Scientist: How does a nanobody grip a site where a few greasy side chains sit among so many charges? The target is an ADF-H domain-containing protein from Schistosoma, possibly just one domain of it.

The target sequence is MDSGIRCQQSCIEAFEALKIHKHQRYLLFRICNKKEIEFLAGGDRKKNYDDLKNELIKAAMEGDGRYAVYDYETEGQAATLIFILWVPSSLDPKVKLLYAASKEAFKAKLDGVKHEVQINDVDEIDEQEIYRKVHKLS

The starting nanobody is QVQLQESGGGLVQPGGSLRLSCAASGDVSRIDVEGWYRQSPGKQRELVATILSNGSTVHVYSVKGRFTISRENAKNAWYLQMNSLKPEDTGVYYCHALLRGSRGSWGQGTQVTVSS

In silico complex, binder last:
Amino acid sequence: MDSGIRCQQSCIEAFEALKIHKHQRYLLFRICNKKEIEFLAGGDRKKNYDDLKNELIKAAMEGDGRYAVYDYETEGQAATLIFILWVPSSLDPKVKLLYAASKEAFKAKLDGVKHEVQINDVDEIDEQEIYRKVHKLS
Amino acid sequence: QVQLQESGGGLVQPGGSLRLSCAASGDVSRIDVEGWYRQSPGKQRELVATILSNGSTVHVYSVKGRFTISRENAKNAWYLQMNSLKPEDTGVYYCHALLRGSRGSWGQGTQVTVSS
Repeated sequence: MDSGIRCQQSCIEAFEALKIHKHQRYLLFRICNKKEIEFLAGGDRKKNYDDLKNELIKAAMEGDGRYAVYDYETEGQAATLIFILWVPSSLDPKVKLLYAASKEAFKAKLDGVKHEVQINDVDEIDEQEIYRKVHKLS
Repeated sequence: QVQLQESGGGLVQPGGSLRLSCAASGDVSRIDVEGWYRQSPGKQRELVATILSNGSTVHVYSVKGRFTISRENAKNAWYLQMNSLKPEDTGVYYCHALLRGSRGSWGQGTQVTVSS
């Protein structure tokens, strides 16, 4: 389902800066005013997954989800960009629907994202659980 | 494994106070994020308060100023001090630990009933 929500240009600029210039470790995006996706904040290269995890938890406390892009580095492997859809099951169904319905259109503007994971359960948010999903391990 | 045990629930009148305790045992060094959740009748379990990885605390808006989460590292325990209780705070309260390297761990739940 396409929600018709548009993507602010700042989202595209932030993504390209991360992809090309590698100034940030992760980017956070949110749907605002039920109408558009905005770039909310980024984490610099000194940040790690724990910092992103803390931001996702804070979003849930606000009753909101997030889109995130994380530059995932595994020792001995090339860095890869992971798209994260954060829609905890406790969210208002309308909020969950907005994020789910807008995801494909938003991702289409982010050329070079290698993997996508959807997280609906707080117990899935740990870095090792993300690793398993990215590498399709059980 | 990490095992969690809640205590401190009960029946209280509106305006009263309760202190919930969560004691952790087992591989406690893996605990990353501590939390308290609640489940009201007919509703989904929801996060109430949490201590983030960096030690900072966050509370859901409906309990700000009334509830305080805290941690006692020497006892591998965390607490939820609940003041100015309202009937809408009634529910089963669960402690939760997000663990490094695995799925999180949940306590069994403790009933909090606020009745007029």

Colleague: It has to cover the hydrophobic groups while giving nearby polar ones partners. The target's helices present Ile57 and Met61 alongside Asp50, Lys53, Asn54 and Lys58, and a loop interleaves Val122 and Ile125 with acidic residues. Numbering runs sequentially along each chain, with no antibody scheme. Every structure and outcome here is a computational prediction, not a laboratory measurement.

Scientist: With the starting nanobody as the baseline, what comes of changing its Ser53 to Asn and Val58 to Pro?

Colleague: The variant ranks far lower. In the baseline's CDR2, Ser53 hydrogen-bonds to target Asn54, with the backbone taking part, and Val58 rests against target Met61. The variant has no reliable pose, so its contacts are unknown. Asn may be too long for serine's bonding geometry, but this round cannot separate the substitutions.

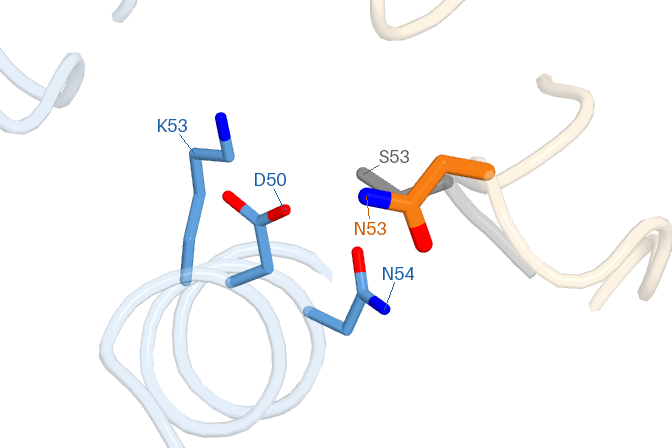
Ser53 to Asn, overlaid on the earlier pose near target Asp50, Lys53 and Asn54, with the old side chain gray, the new one orange and the target's residues blue. The close-ups each come from a single predicted structure, whose polar contacts are dashed; the text counts only contacts that most of the models share.

Scientist: What about binder Asn54 to Tyr with Arg100 to Ser?

Colleague: That is a much poorer predicted binder. The binder's Asn54 only grazes the target's Asn54, but Arg100 in CDR3 forms a salt bridge with target Asp50, despite lying near the positive target Lys53. Serine has neither the charge nor the reach for that bridge, which could explain why no convincing complex emerges, though the tyrosine may contribute.

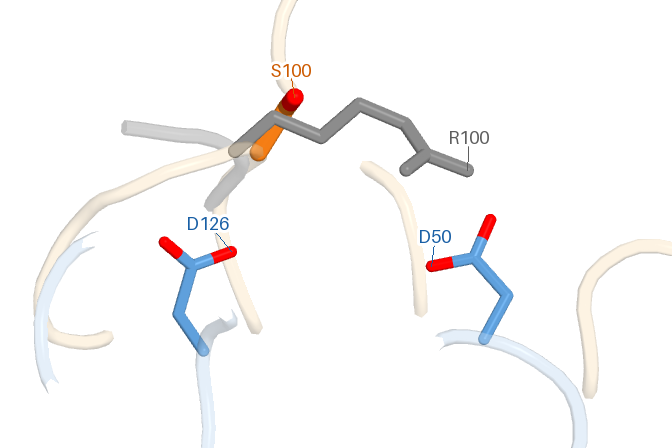
Arg100 to Ser, overlaid on the earlier pose, with target Asp50 and Asp126.

Scientist: And binder Arg100 to Lys with Gly104 to Ile?

Colleague: This pair also ranks far lower, with no dependable placement. Lysine keeps the charge facing target Asp50 but lacks arginine's flat, multi-donor guanidinium group. Gly104 in CDR3 just brushes target Asp123, and a branched side chain might crowd that spot or strain the backbone. Either could be responsible.

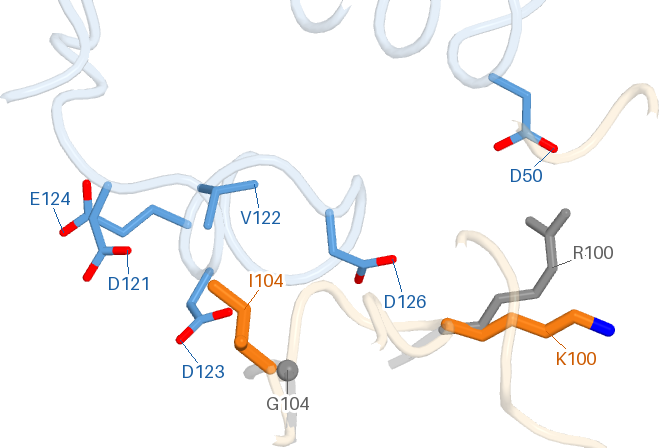
Gly104 to Ile and Arg100 to Lys, overlaid on the earlier pose, with target Asp50, Asp121 through Glu124, and Asp126.

Scientist: How do Leu52 to Gly and Ser53 to Asp fare in the binder's CDR2?

Colleague: They rank far below the baseline, and the pose becomes uncertain. Leu52 normally lies across target Asn54, Ile57 and Lys58, and glycine has no side chain to cover them. Aspartate, meanwhile, replaces the hydroxyl beside target Asn54 with a charged group that cannot donate a hydrogen bond. Both losses plausibly matter.

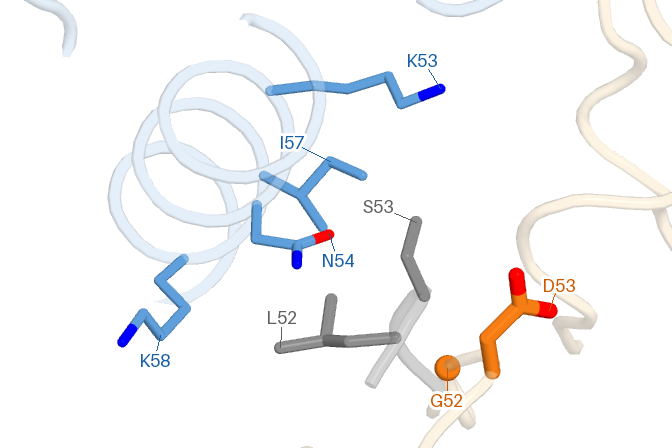
Leu52 to Gly and Ser53 to Asp, overlaid on the earlier pose, with target Lys53, Asn54, Ile57 and Lys58.

Scientist: Suppose binder Asp32 goes to Trp and Gly101 to Asn.

Colleague: The result is a far poorer predicted binder. Asp32 in CDR1 has mixed surroundings, a salt bridge with target Lys53 and a like charge nearby in target Asp50. Gly101 in CDR3 hydrogen-bonds through its backbone to target Asp126. Added bulk at either position might interfere, but without a credible pose I cannot say which.

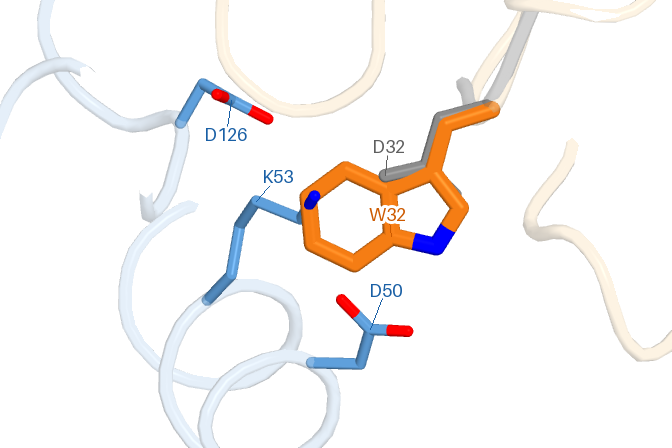
Asp32 to Trp, overlaid on the earlier pose, with target Asp50, Lys53 and Asp126.

Scientist: What happens with binder Asn54 to Asp and Leu99 to Ala?

Colleague: This variant ranks higher and becomes the baseline, carrying both substitutions forward. Before and after, position 54 merely skims target Asn54, and position 99 in CDR3 skims target Asp126. Binder Leu98 even loses its packing against target Lys53. The contacts do not explain the gain, and neither substitution can claim it alone.

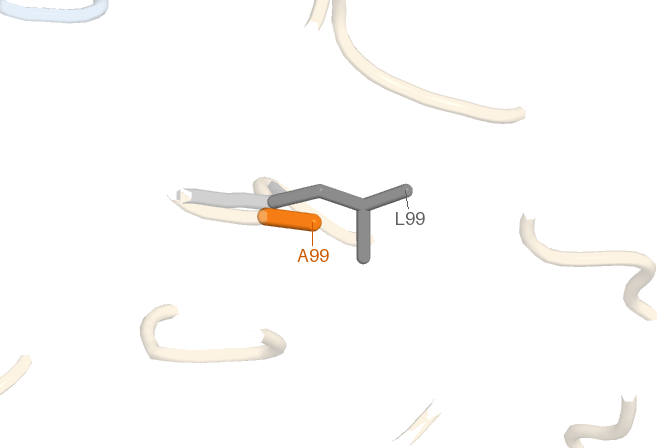
Leu99 to Ala, with no target residue close enough to be drawn.

Scientist: Next, binder Thr50 to Ile and Gly101 to Arg?

Colleague: Together they rank lower, so the baseline stands. Ile50 in CDR2 packs against target Ile57, which threonine hardly reached, and Arg101 keeps the backbone hydrogen bond to target Asp126 without adding a salt bridge. The contacts leave the drop unexplained; extra hydrophobic contact does not guarantee a better design.

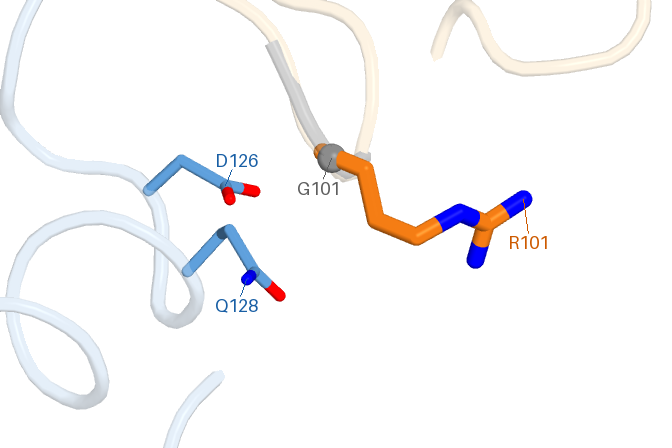
Gly101 to Arg, with target Asp126 and Gln128.

Scientist: How about binder Leu52 to Val with Gly101 to Phe?

Colleague: The ranking falls far lower, and no trustworthy pose remains. Valine is hydrophobic but shorter than leucine, so it may fail to span target Asn54, Ile57 and Lys58. Phenylalanine brings a nonpolar ring to the backbone contact with the acidic target Asp126. Their effects are entangled.

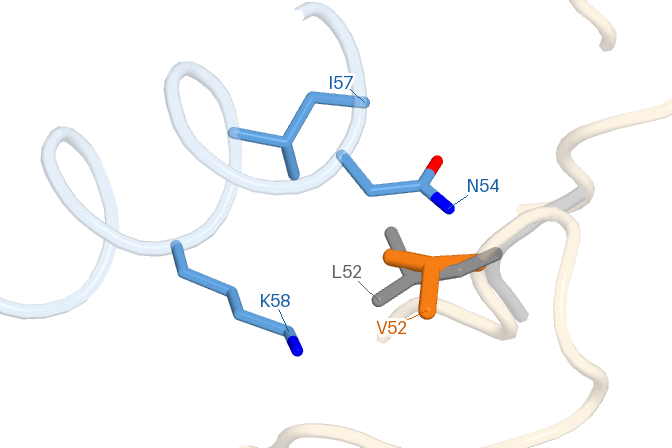
Leu52 to Val, with target Asn54, Ile57 and Lys58.

Scientist: And binder Leu52 to Gln with Arg100 to Lys?

Colleague: It is a much poorer predicted binder, with no settled position on the target. Glutamine has the length but would put a polar amide against target Ile57, while lysine may not reproduce arginine's bridge to target Asp50. Position 52 seems to need both reach and hydrophobicity, although it has only changed in pairs.

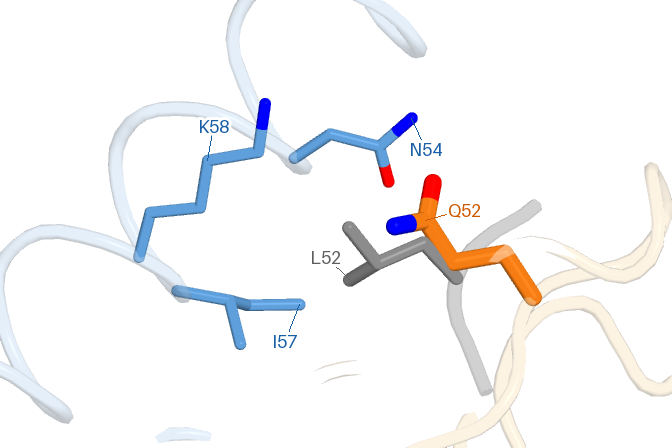
Leu52 to Gln, overlaid on the earlier pose, with target Asn54, Ile57 and Lys58.

Scientist: Where do binder Ser53 to Tyr and Gly104 to Thr land?

Colleague: Far lower than the baseline, without a reliable complex. In this baseline, Gly104 makes a backbone-to-backbone hydrogen bond with target Asp123, a close approach that threonine could disturb. Tyrosine retains a hydroxyl but holds it much farther out than the serine bonded to target Asn54. I suspect both positions prefer small residues.

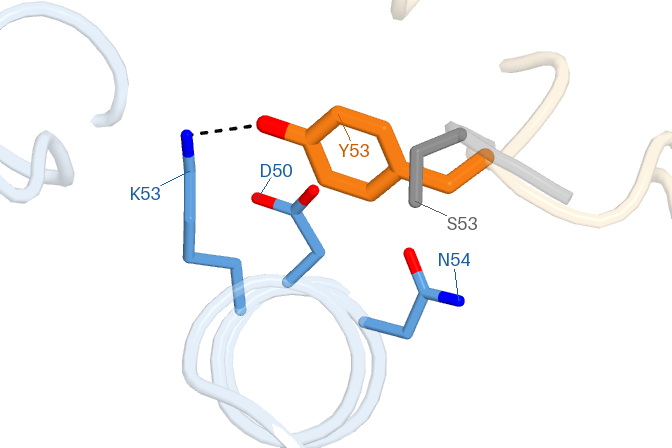
Ser53 to Tyr, with target Asp50, Lys53 and Asn54.

Scientist: What of binder Asp54 to Phe with Leu98 to Phe?

Colleague: That combination ranks far lower. Asp54 has only a glancing contact with target Asn54, whereas Leu98 in CDR3 nestles against target Val122 and Ile125. A rigid ring might fit poorly there, but the variant's pose is unresolved and the other phenylalanine could also matter.

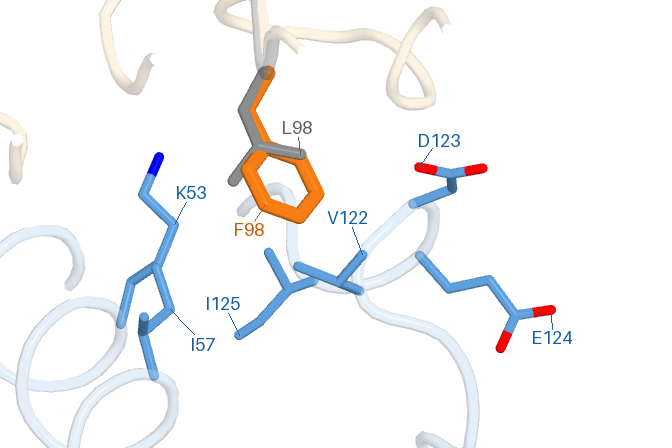
Leu98 to Phe, overlaid on the earlier pose, with target Lys53, Ile57 and Val122 through Ile125.

Scientist: Then binder Leu98 to Tyr and Arg100 to Lys?

Colleague: Again we get a far poorer predicted binder and no dependable pose. Tyrosine brings bulk and a hydroxyl to the contact with target Val122 and Ile125, while lysine alters the partner of target Asp50. Lysine has now appeared repeatedly in much lower-ranked variants, but never by itself.

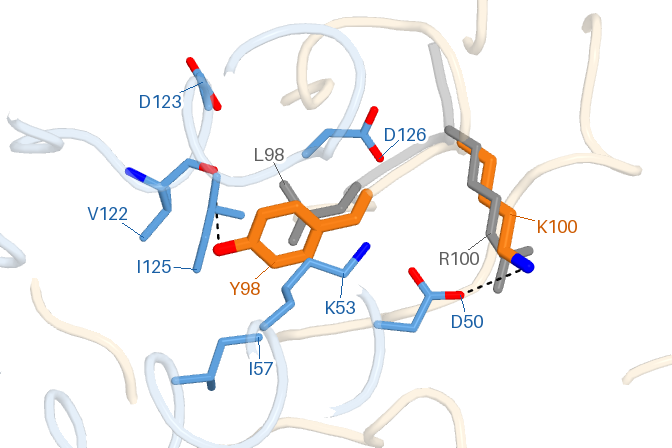
Leu98 to Tyr and Arg100 to Lys, with target Asp50, Lys53, Ile57, Val122, Asp123, Ile125 and Asp126.

Scientist: What does binder Leu98 to Phe do alone?

Colleague: It ranks far lower, and suffices to leave the pose in doubt without any change at position 54. Phenylalanine is hydrophobic like leucine, so the likely issue is shape: a flat ring may not settle against target Val122 and Ile125 as a branched aliphatic chain does.

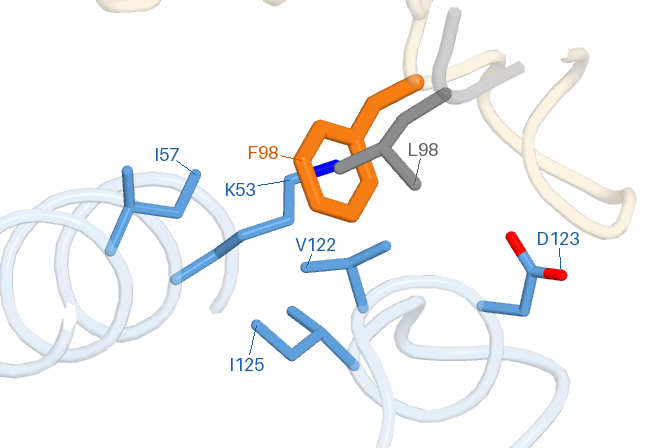
Leu98 to Phe, with target Lys53, Ile57, Val122, Asp123 and Ile125.

Scientist: And binder Leu98 to Trp?

Colleague: Tryptophan likewise makes a much poorer predicted binder, with no credible placement. Every aromatic tried here points the same way, suggesting limited room where leucine meets target Val122 and Ile125.

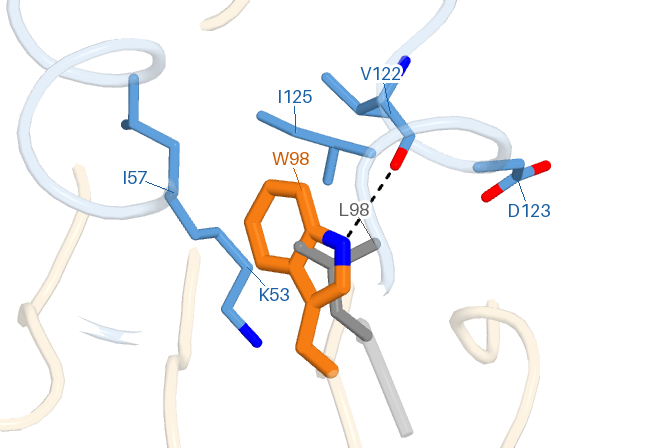
Leu98 to Trp, with target Lys53, Ile57, Val122, Asp123 and Ile125.

Scientist: How does binder Gly101 to Val do?

Colleague: On its own it ranks far lower, and the complex becomes uncertain. Valine branches right beside the backbone and may hinder the conformation that hydrogen-bonds to target Asp126. The arginine variant kept that bond, so glycine is not the only residue able to make it, but every variant replacing it has ranked lower.

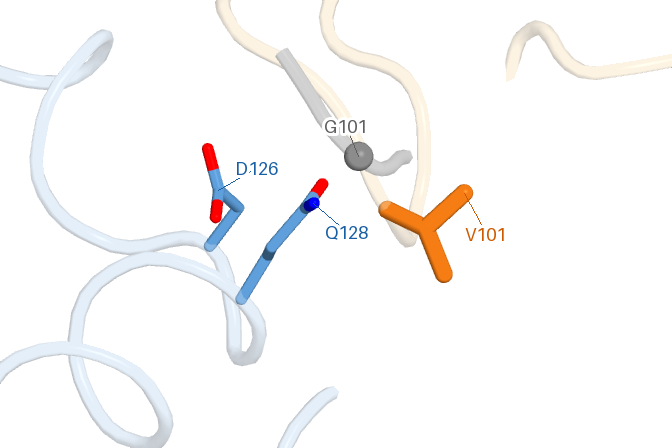
Gly101 to Val, with target Asp126 and Gln128.

Scientist: What about binder Ser56 to Asp?

Colleague: That is a better predicted binder, and it becomes the baseline. Neither serine nor aspartate at this CDR2 position contacts the target consistently, but binder Val58 now packs against target Lys58 as well as Met61. The effect looks indirect, perhaps a small loop shift or longer-range attraction to the helix's lysines.

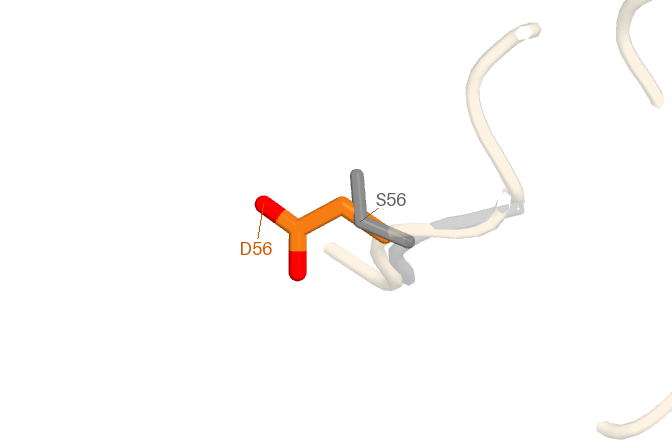
Ser56 to Asp, with no target residue close enough to be drawn.

Scientist: And binder Asp32 to Thr with Val58 to Pro?

Colleague: The pair ranks higher, and both are kept. Thr32 only grazes target Asp50 and Lys53, giving up the salt bridge but also the like-charge contact, which may be a worthwhile trade. Pro58 stays against target Met61, loses target Lys58, and might stiffen the backbone. The credit cannot be divided. Since proline is tolerated here, Asn53 becomes the likelier culprit in the first round, though the background differs.

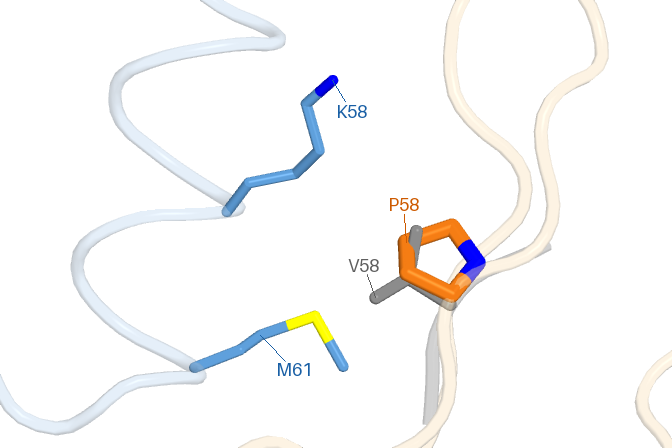
Val58 to Pro, with target Lys58 and Met61.

Scientist: Which design is best overall?

Colleague: This last one, a far better predicted binder than the start, with a confidently modelled interface. It carries Asp32 to Thr, Asn54 to Asp, Ser56 to Asp, Val58 to Pro and Leu99 to Ala.

Its sequence is QVQLQESGGGLVQPGGSLRLSCAASGDVSRITVEGWYRQSPGKQRELVATILSDGDTPHVYSVKGRFTISRENAKNAWYLQMNSLKPEDTGVYYCHALARGSRGSWGQGTQVTVSS

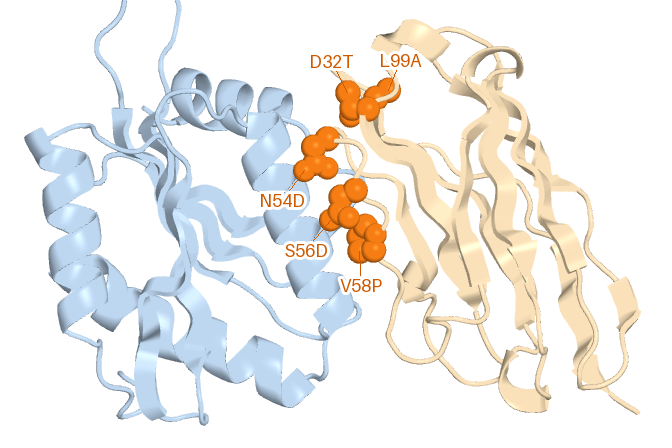
The whole final complex, with the target pale blue, the binder pale orange and side chains that differ from the start as orange spheres.

Scientist: So what does this target want from a binder?

Colleague: The predictions favor compact nonpolar side chains on its hydrophobic spots. Binder Leu52 and Val33 cover target Ile57, Leu47 and Pro58 cover target Met61, and Leu98 fits target Val122 and Ile125.

Around them, they favor well-placed polar partners. Binder Ser53 bonds to target Asn54, Arg100 pairs with target Asp50, and Arg103 bridges target Asp121 and Glu124. Binder His96 and Trp106 hydrogen-bond to target Asp123, while the backbones of Gly104 and Gly101 meet target Asp123 and Asp126 respectively.

They argue most directly against aromatics at binder position 98 and valine at 101. On weaker evidence from paired substitutions, avoid replacing Leu52, Ser53, Arg100 or Gly104. The predicted gains come from modest changes around the edges that leave these central residues in place.